Biochemist: Which surface of the target, a bacterial glutamyl-tRNA amidotransferase, does this nanobody cover?

The target sequence is: MLYESLKKDMLSARKNKESEKVVWFSSLIGELQRTGAKEFEDAQVITLIKKNIESLKENLKGGSGHEAIQREIEFLSAYLPQQMSEAELKAAVEALVAGGATQMKAVMMGLQSQYGGRYDGKVASGIVKEALSKLA

The starting binder is: QVQLVESGGGLVQVGGSLRLSCVVSGSISNFPYMGWYRQAPGKRREMVADITLFGGTDYAGSVKGRFTISRDNAKKTSYLQMNNVKPEDTGVYYCRLSGYGDYWGQGTQVTVSS

The two are predicted to dock like this:
């Protein structure tokens, strides 16, 4: 479904002569297709989009091309579910711990099950580590 | 938590018009795919129209030229404008969101009378 939406939006961008978007769509679709597969699960596409966003954010630290990089991040982010705030993520972690998840693996699995795709894994693991330290 | 509220269904005369709306609420932003499906009793649910994040559309052949799908990303709303309705358009209309899971509304009845 998501992969088909990307292809439809690329065709629309070509028709409307939106060259910057055509390049971004072509890059993303080409990266997916390198596996040789012709169909992709939504989770695979979301994972790739998040990796591309992470890479682009590292390029912002490089100090050049920021406007173009930010436009590409915004474009890719439009295909992601609404990201949880740090406060929302902390509340979700606390609810999982209160529900009996007392180990890192159990809490991270619960987050993935309920909120997969809506948080940064590095941020989440830090929050989980802090929450579990309070149980000792 | 994603919630879908469909509205605009009801009774409409053959040749008339009706506009369906589907409002998305909860912590989820804009979906890459928003669609409308319909089901008559005893039949399979069928796609009517869909729209992608940047405005790519597709229509079932039976509604092409009569129905128009649109979306308002600021309001997180999908619309189905139904013009020149026919008796075969009668059914329950469901909105669908996809791309980060798969979500369906509870449906709204459309009944086309002569």

Structural biologist: It covers the target's N-terminus and first helix, plus the end of a later helix and the loop beyond it. The structures are computed, and every effect on binding is a prediction that no experiment has checked. Numbering runs sequentially along each chain, without an antibody scheme.

Biochemist: The first round is D58N in CDR2, where Asp58 forms a salt bridge with target Lys8. Is the mutant predicted to be a stronger partner?

Structural biologist: No, a weaker one, so the start remains the working design. The mutant cannot be placed reliably, perhaps because a neutral amide cannot replace the charge pairing.

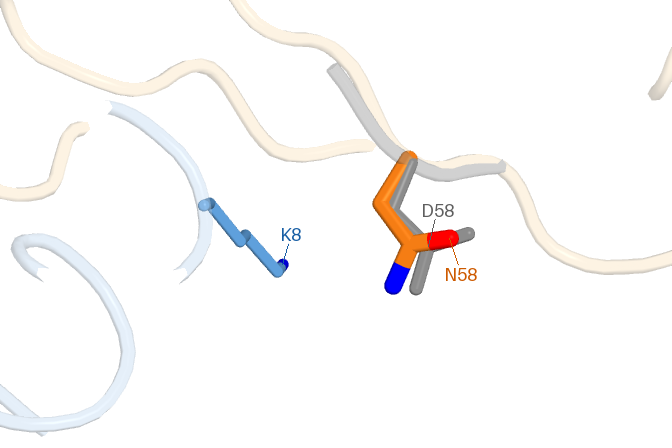
D58N near target Lys8, overlaid on the earlier pose, with the old side chain gray, the new orange and target residues blue. Each close-up shows one of several predicted models, with close polar atoms joined by dashes; the text goes by what most predictions agree on, which may be fewer bonds.

Biochemist: In CDR3, Tyr100 lies against target Ile46, Tyr79, Leu80 and Pro81, hydrogen bonding to the backbone of Tyr79 and Leu80. Does Y100F make modelled binding better or worse?

Structural biologist: Better, and it is kept. Phe100 gives up the hydrogen bonds and Ile46 but holds the other contacts. Binder Leu53 gains a backbone hydrogen bond to target Asp9, and binder Phe54 reaches target Lys21. The ring seems to matter more than its hydroxyl.

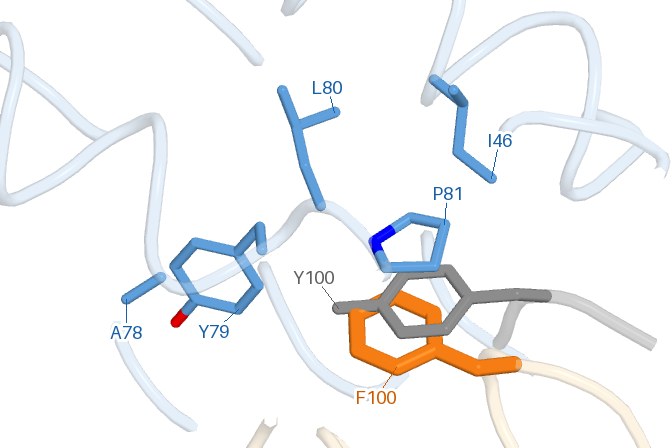
Y100F beside target Ile46, Tyr79, Leu80 and Pro81.

Biochemist: Tyr33 in CDR1 rests on target Met1. Does Y33F enhance predicted affinity?

Structural biologist: No, it is greatly diminished, and the mutation is dropped. No dependable pose emerges. Tyr33 shows no hydrogen bond to the target, so the contacts don't explain the loss.

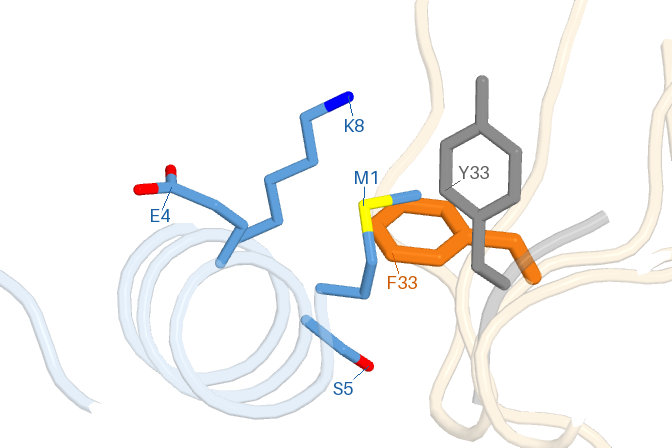
Y33F with target Met1, Glu4, Ser5 and Lys8.

Biochemist: Now I28S comes together with Y33F. In CDR1, Ile28 touches target Gln82, and Tyr33 touches target Met1. Should we expect a stronger partner?

Structural biologist: Yes, a far stronger one is predicted, and both join the working design. Ser28 only grazes Gln82, while Phe33 lies against target Met1, Glu4 and Ser5. Binder Ser29 and Phe54 pick up target Gln82 and Ala78 respectively, though binder Leu53 loses its hydrogen bond. Since Y33F alone fares badly, the smaller residue at 28 may let CDR1 settle differently, but I28S is untested by itself.

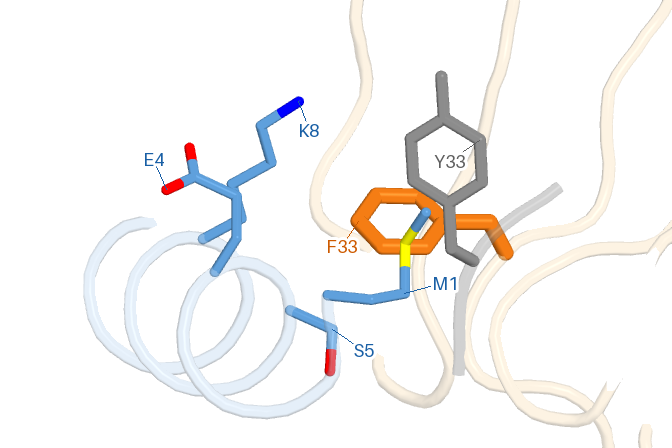
Y33F in the double mutant, with target Met1, Glu4, Ser5 and Lys8.

Biochemist: Pro32 in CDR1 sits against target Leu2. Tell me whether P32A leaves predicted binding better or worse.

Structural biologist: Far worse, so proline stays. The model finds no convincing placement. Proline's ring plausibly supplies both a nonpolar contact and a restraint on the loop's shape.

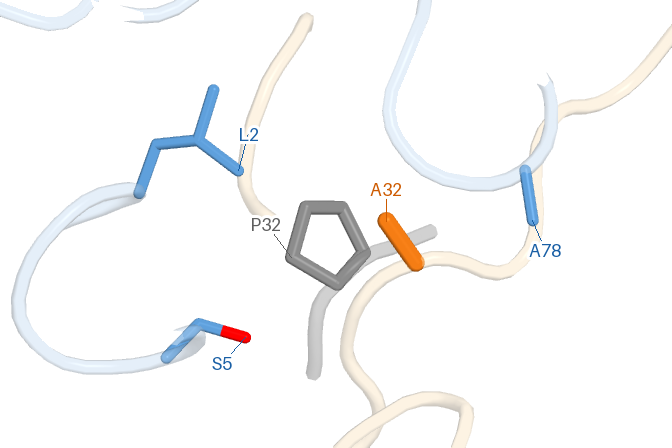
P32A near target Leu2, Ser5 and Ala78.

Biochemist: Phe54 in CDR2 contacts target Asp9, Lys21, Phe75, Ala78 and Tyr79, and its backbone hydrogen bonds to Asp9. Does F54T enhance computed affinity?

Structural biologist: No, it falls sharply, and the pose becomes uncertain. Threonine is probably too small and polar to cover this partly aromatic patch.

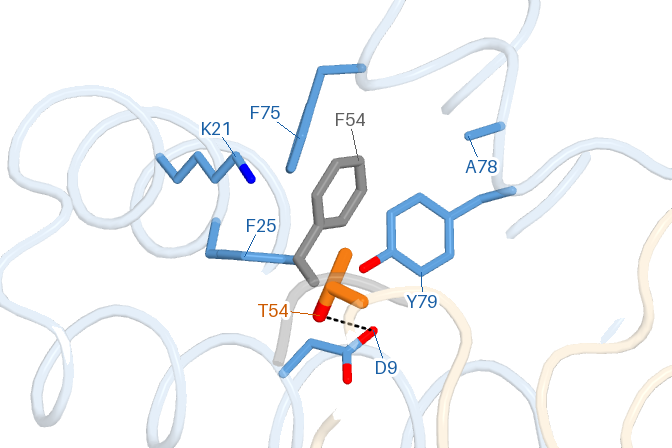
F54T among target Asp9, Lys21, Phe25, Phe75, Ala78 and Tyr79.

Biochemist: Gly99 in CDR3 just brushes target Met1 and Asp42. Does G99E make a stronger predicted partner?

Structural biologist: No, a weaker one. Glu99 contacts Met1 and hydrogen bonds to the target's Leu2 backbone, but brings its negative charge near Asp42. Binder Gly56 also loses a backbone hydrogen bond to target Asp9. Repulsion and the strain of fitting a side chain may both contribute.

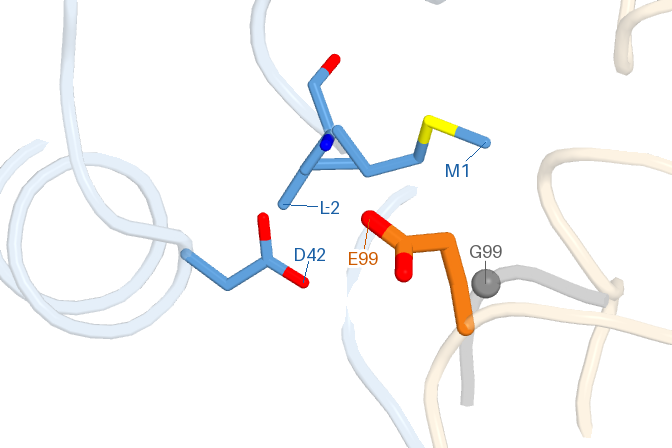
G99E with target Met1, Leu2 and Asp42.

Biochemist: This round pairs S28P with T52D. Ser28 skims target Gln82; Thr52 in CDR2 contacts target Ser5 and Lys8 and hydrogen bonds to Asp9. Is modelled binding better or worse?

Structural biologist: Far worse, so neither is kept. No reliable pose results. Aspartate could repel target Asp9, and proline could distort CDR1, but their effects can't be separated.

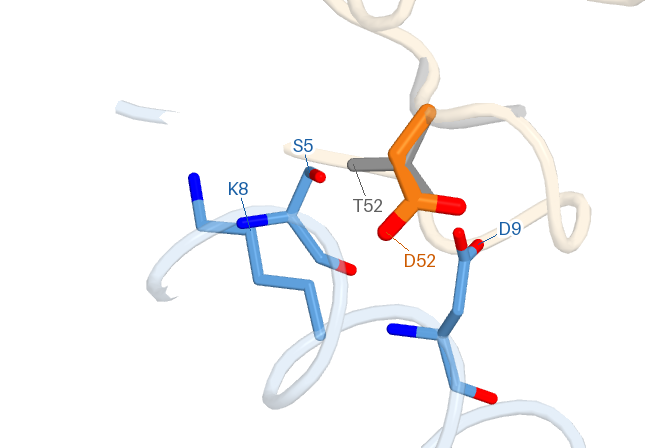
T52D overlaid on the earlier pose, with target Ser5, Lys8 and Asp9.

Biochemist: Leu53 in CDR2 leans on target Ala78 and Tyr79. Does L53R show enhanced affinity in the prediction?

Structural biologist: No, much diminished, with no trustworthy placement. A long, charged side chain probably suits this nonpolar spot poorly, even with target Asp9 nearby.

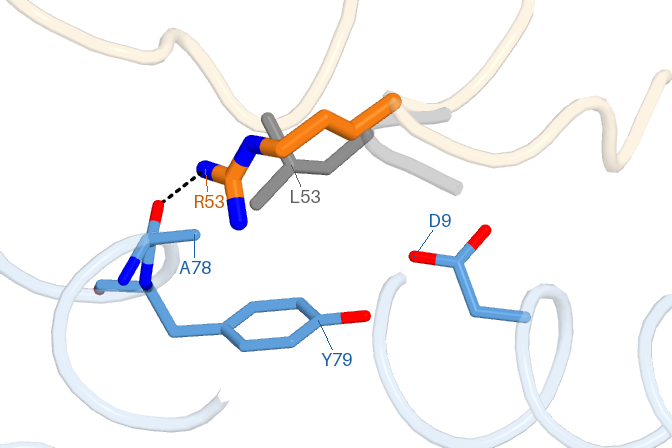
L53R near target Asp9, Ala78 and Tyr79.

Biochemist: Take S28N with S29F. Ser28 lightly touches target Gln82, and Ser29 lies on target Pro81 and Gln82. Is a stronger partner predicted?

Structural biologist: No, a weaker one, so both serines stay. Asn28 makes fuller contact with Gln82, and Phe29 keeps serine's neighbours. Those contacts give no clear reason for the decline.

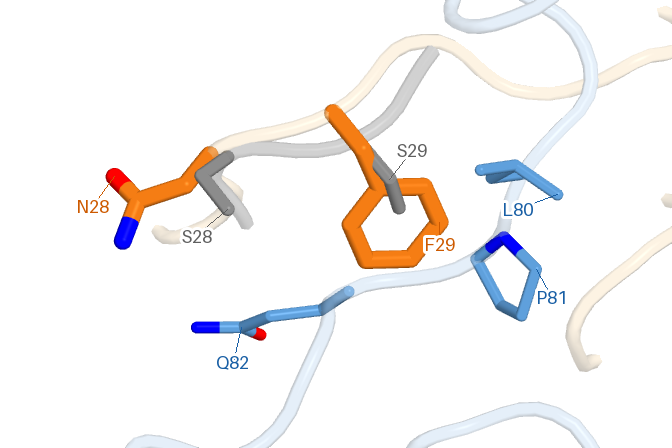
S28N and S29F beside target Leu80, Pro81 and Gln82.

Biochemist: F54H puts a different ring where Phe54 spans the patch around target Asp9, Phe75 and Tyr79. Is computed binding better or worse?

Structural biologist: Worse. The binder adopts another pose, with His54 touching target Ser77 and hydrogen bonding to its backbone. Together with threonine's result, this suggests the original pose depends on a large hydrophobic side chain here.

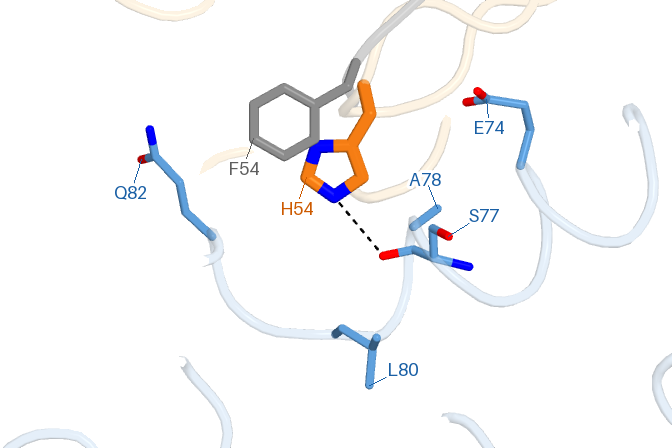
F54H with the old binder overlaid on the new pose, near target Glu74, Ser77 and Ala78.

Biochemist: Does S29T, at the serine touching target Pro81 and Gln82, enhance predicted affinity?

Structural biologist: No, it is comparable, and the working design keeps serine. Thr29 retains Gln82 but not Pro81, and binder Gly56 loses its hydrogen bond to target Asp9. A similar small polar residue appears to be tolerated.

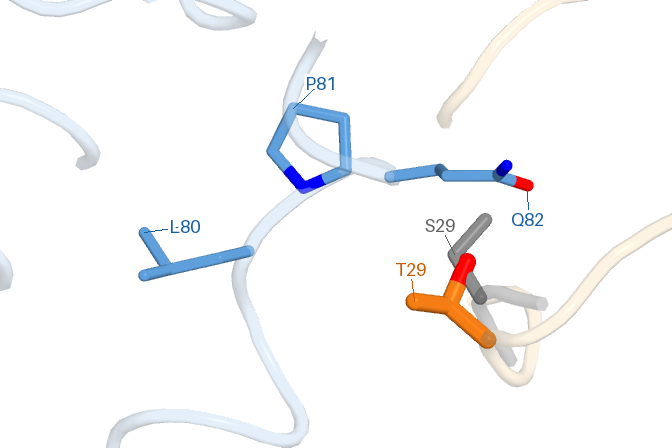
S29T beside target Leu80, Pro81 and Gln82.

Biochemist: Ser98 in CDR3 hardly reaches target Met1. Is S98R expected to give a stronger partner?

Structural biologist: Yes, stronger in the model, and it is carried forward. Arg98 lies against Met1, while packing on target Gln82 shifts from binder Ser29 to Ser28. No salt bridge appears, so arginine's reach may matter more than its charge.

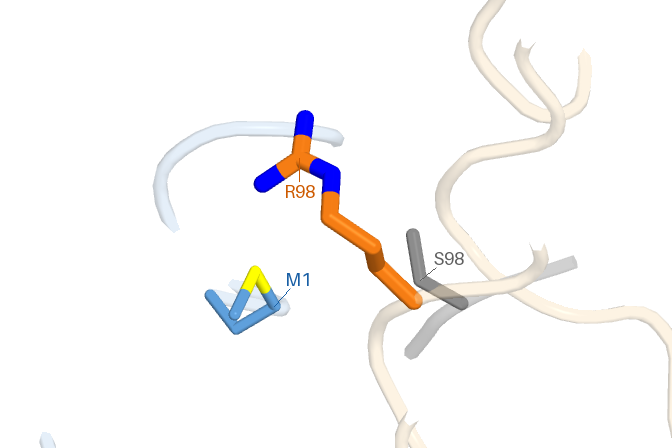
S98R next to target Met1.

Biochemist: T52I replaces the threonine that touches target Ser5 and Lys8 and hydrogen bonds to Asp9. Is predicted binding better or worse?

Structural biologist: Far worse, and the binder has no well-defined position. Isoleucine keeps the branching but replaces the hydroxyl with nonpolar bulk, probably crowding the helix and leaving Asp9 without that partner.

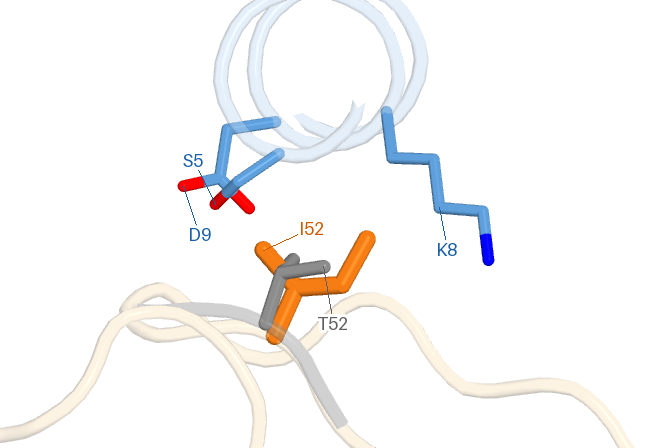
T52I with target Ser5, Lys8 and Asp9.

Biochemist: Next is N30Y with F54D. Asn30 in CDR1 grazes target Ala78, and Phe54 covers the patch by target Asp9 and Tyr79. Is modelled affinity enhanced?

Structural biologist: No, greatly diminished, and no credible pose remains. Swapping the ring for a carboxylate near Asp9 looks unfavourable, in line with the other mutations at 54, though Tyr30 may contribute.

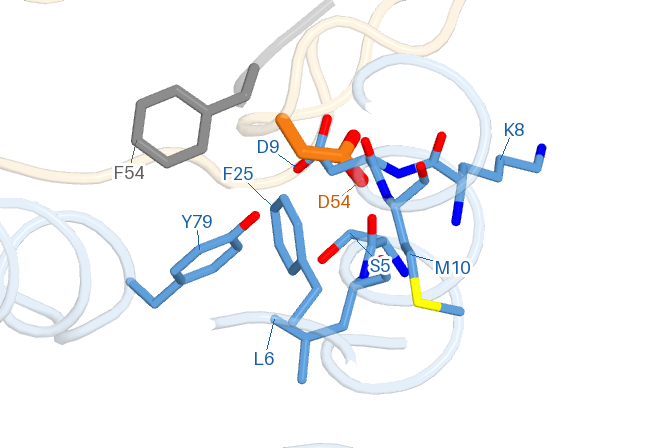
F54D overlaid on the earlier pose, near target Lys8, Asp9, Phe25 and Tyr79.

Biochemist: Does G99L, at the glycine skimming target Met1 and Asp42, make a stronger predicted partner?

Structural biologist: No, a weaker one. Leu99 contacts target Leu2 and Asp42, and binder Phe100 reaches target Ile46, but binder Phe33 loses target Met1. With glutamate also losing, I infer that glycine's small size or flexibility is useful here.

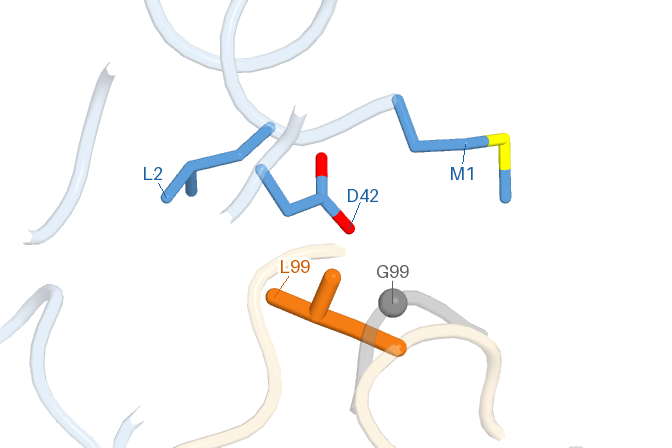
G99L with target Met1, Leu2 and Asp42.

Biochemist: Consider T52P with F100Y. Thr52 engages target Ser5, Lys8 and Asp9; Phe100 now contacts target Leu2, Tyr79, Leu80 and Pro81. Is computed binding better or worse?

Structural biologist: Worse, so neither is kept. Pro52 touches Ser5 and Asp9 without threonine's hydrogen bond. Tyr100 bonds to the Tyr79 backbone, and other hydrogen bonds appear, but binder Phe33 and Phe54 lose target Met1 and Lys21 respectively. Either mutation could be responsible, given the earlier rounds at both positions.

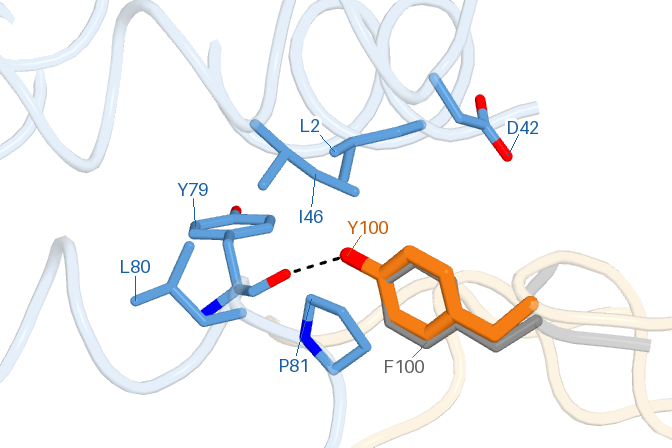
F100Y among target Leu2, Ile46, Tyr79, Leu80 and Pro81.

Biochemist: Which design comes out best overall?

Structural biologist: The one carrying I28S, Y33F, S98R and Y100F. It is predicted to bind far better than the start, with a confidently modelled interface.

Its sequence is: QVQLVESGGGLVQVGGSLRLSCVVSGSSSNFPFMGWYRQAPGKRREMVADITLFGGTDYAGSVKGRFTISRDNAKKTSYLQMNNVKPEDTGVYYCRLRGFGDYWGQGTQVTVSS

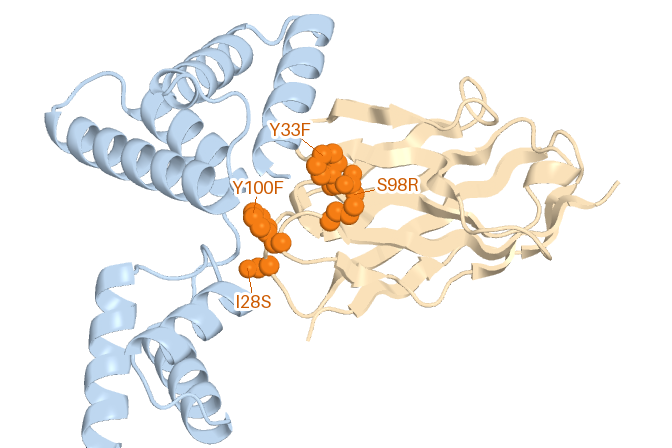
The final complex, with the target pale blue, the binder pale orange and side chains that differ from the start as orange spheres.

Biochemist: What does this target want from a binder?

Structural biologist: The predictions favour hydrophobic packing around a polar anchor. The anchor is target Asp9, which takes hydrogen bonds from binder Thr52 and the backbone of Phe54, Gly55 and Gly56. Beside it, binder Leu53 and Phe54 cover target Ala78 and Tyr79. Binder Pro32, Phe33 and the long Arg98 lie against the target's N-terminal stretch, while a plain phenyl ring at binder position 100 spans target Leu2 and Tyr79 through Pro81. Small polar residues at binder positions 28 and 29 suit target Gln82, and Phe33 is favoured only alongside Ser28.

On the binder, the predictions argue against polar or charged replacements at 53 and 54, bulk at 99, and giving up Pro32, Thr52 or the charge of Asp58. Extra contacts alone do not make a design more favoured.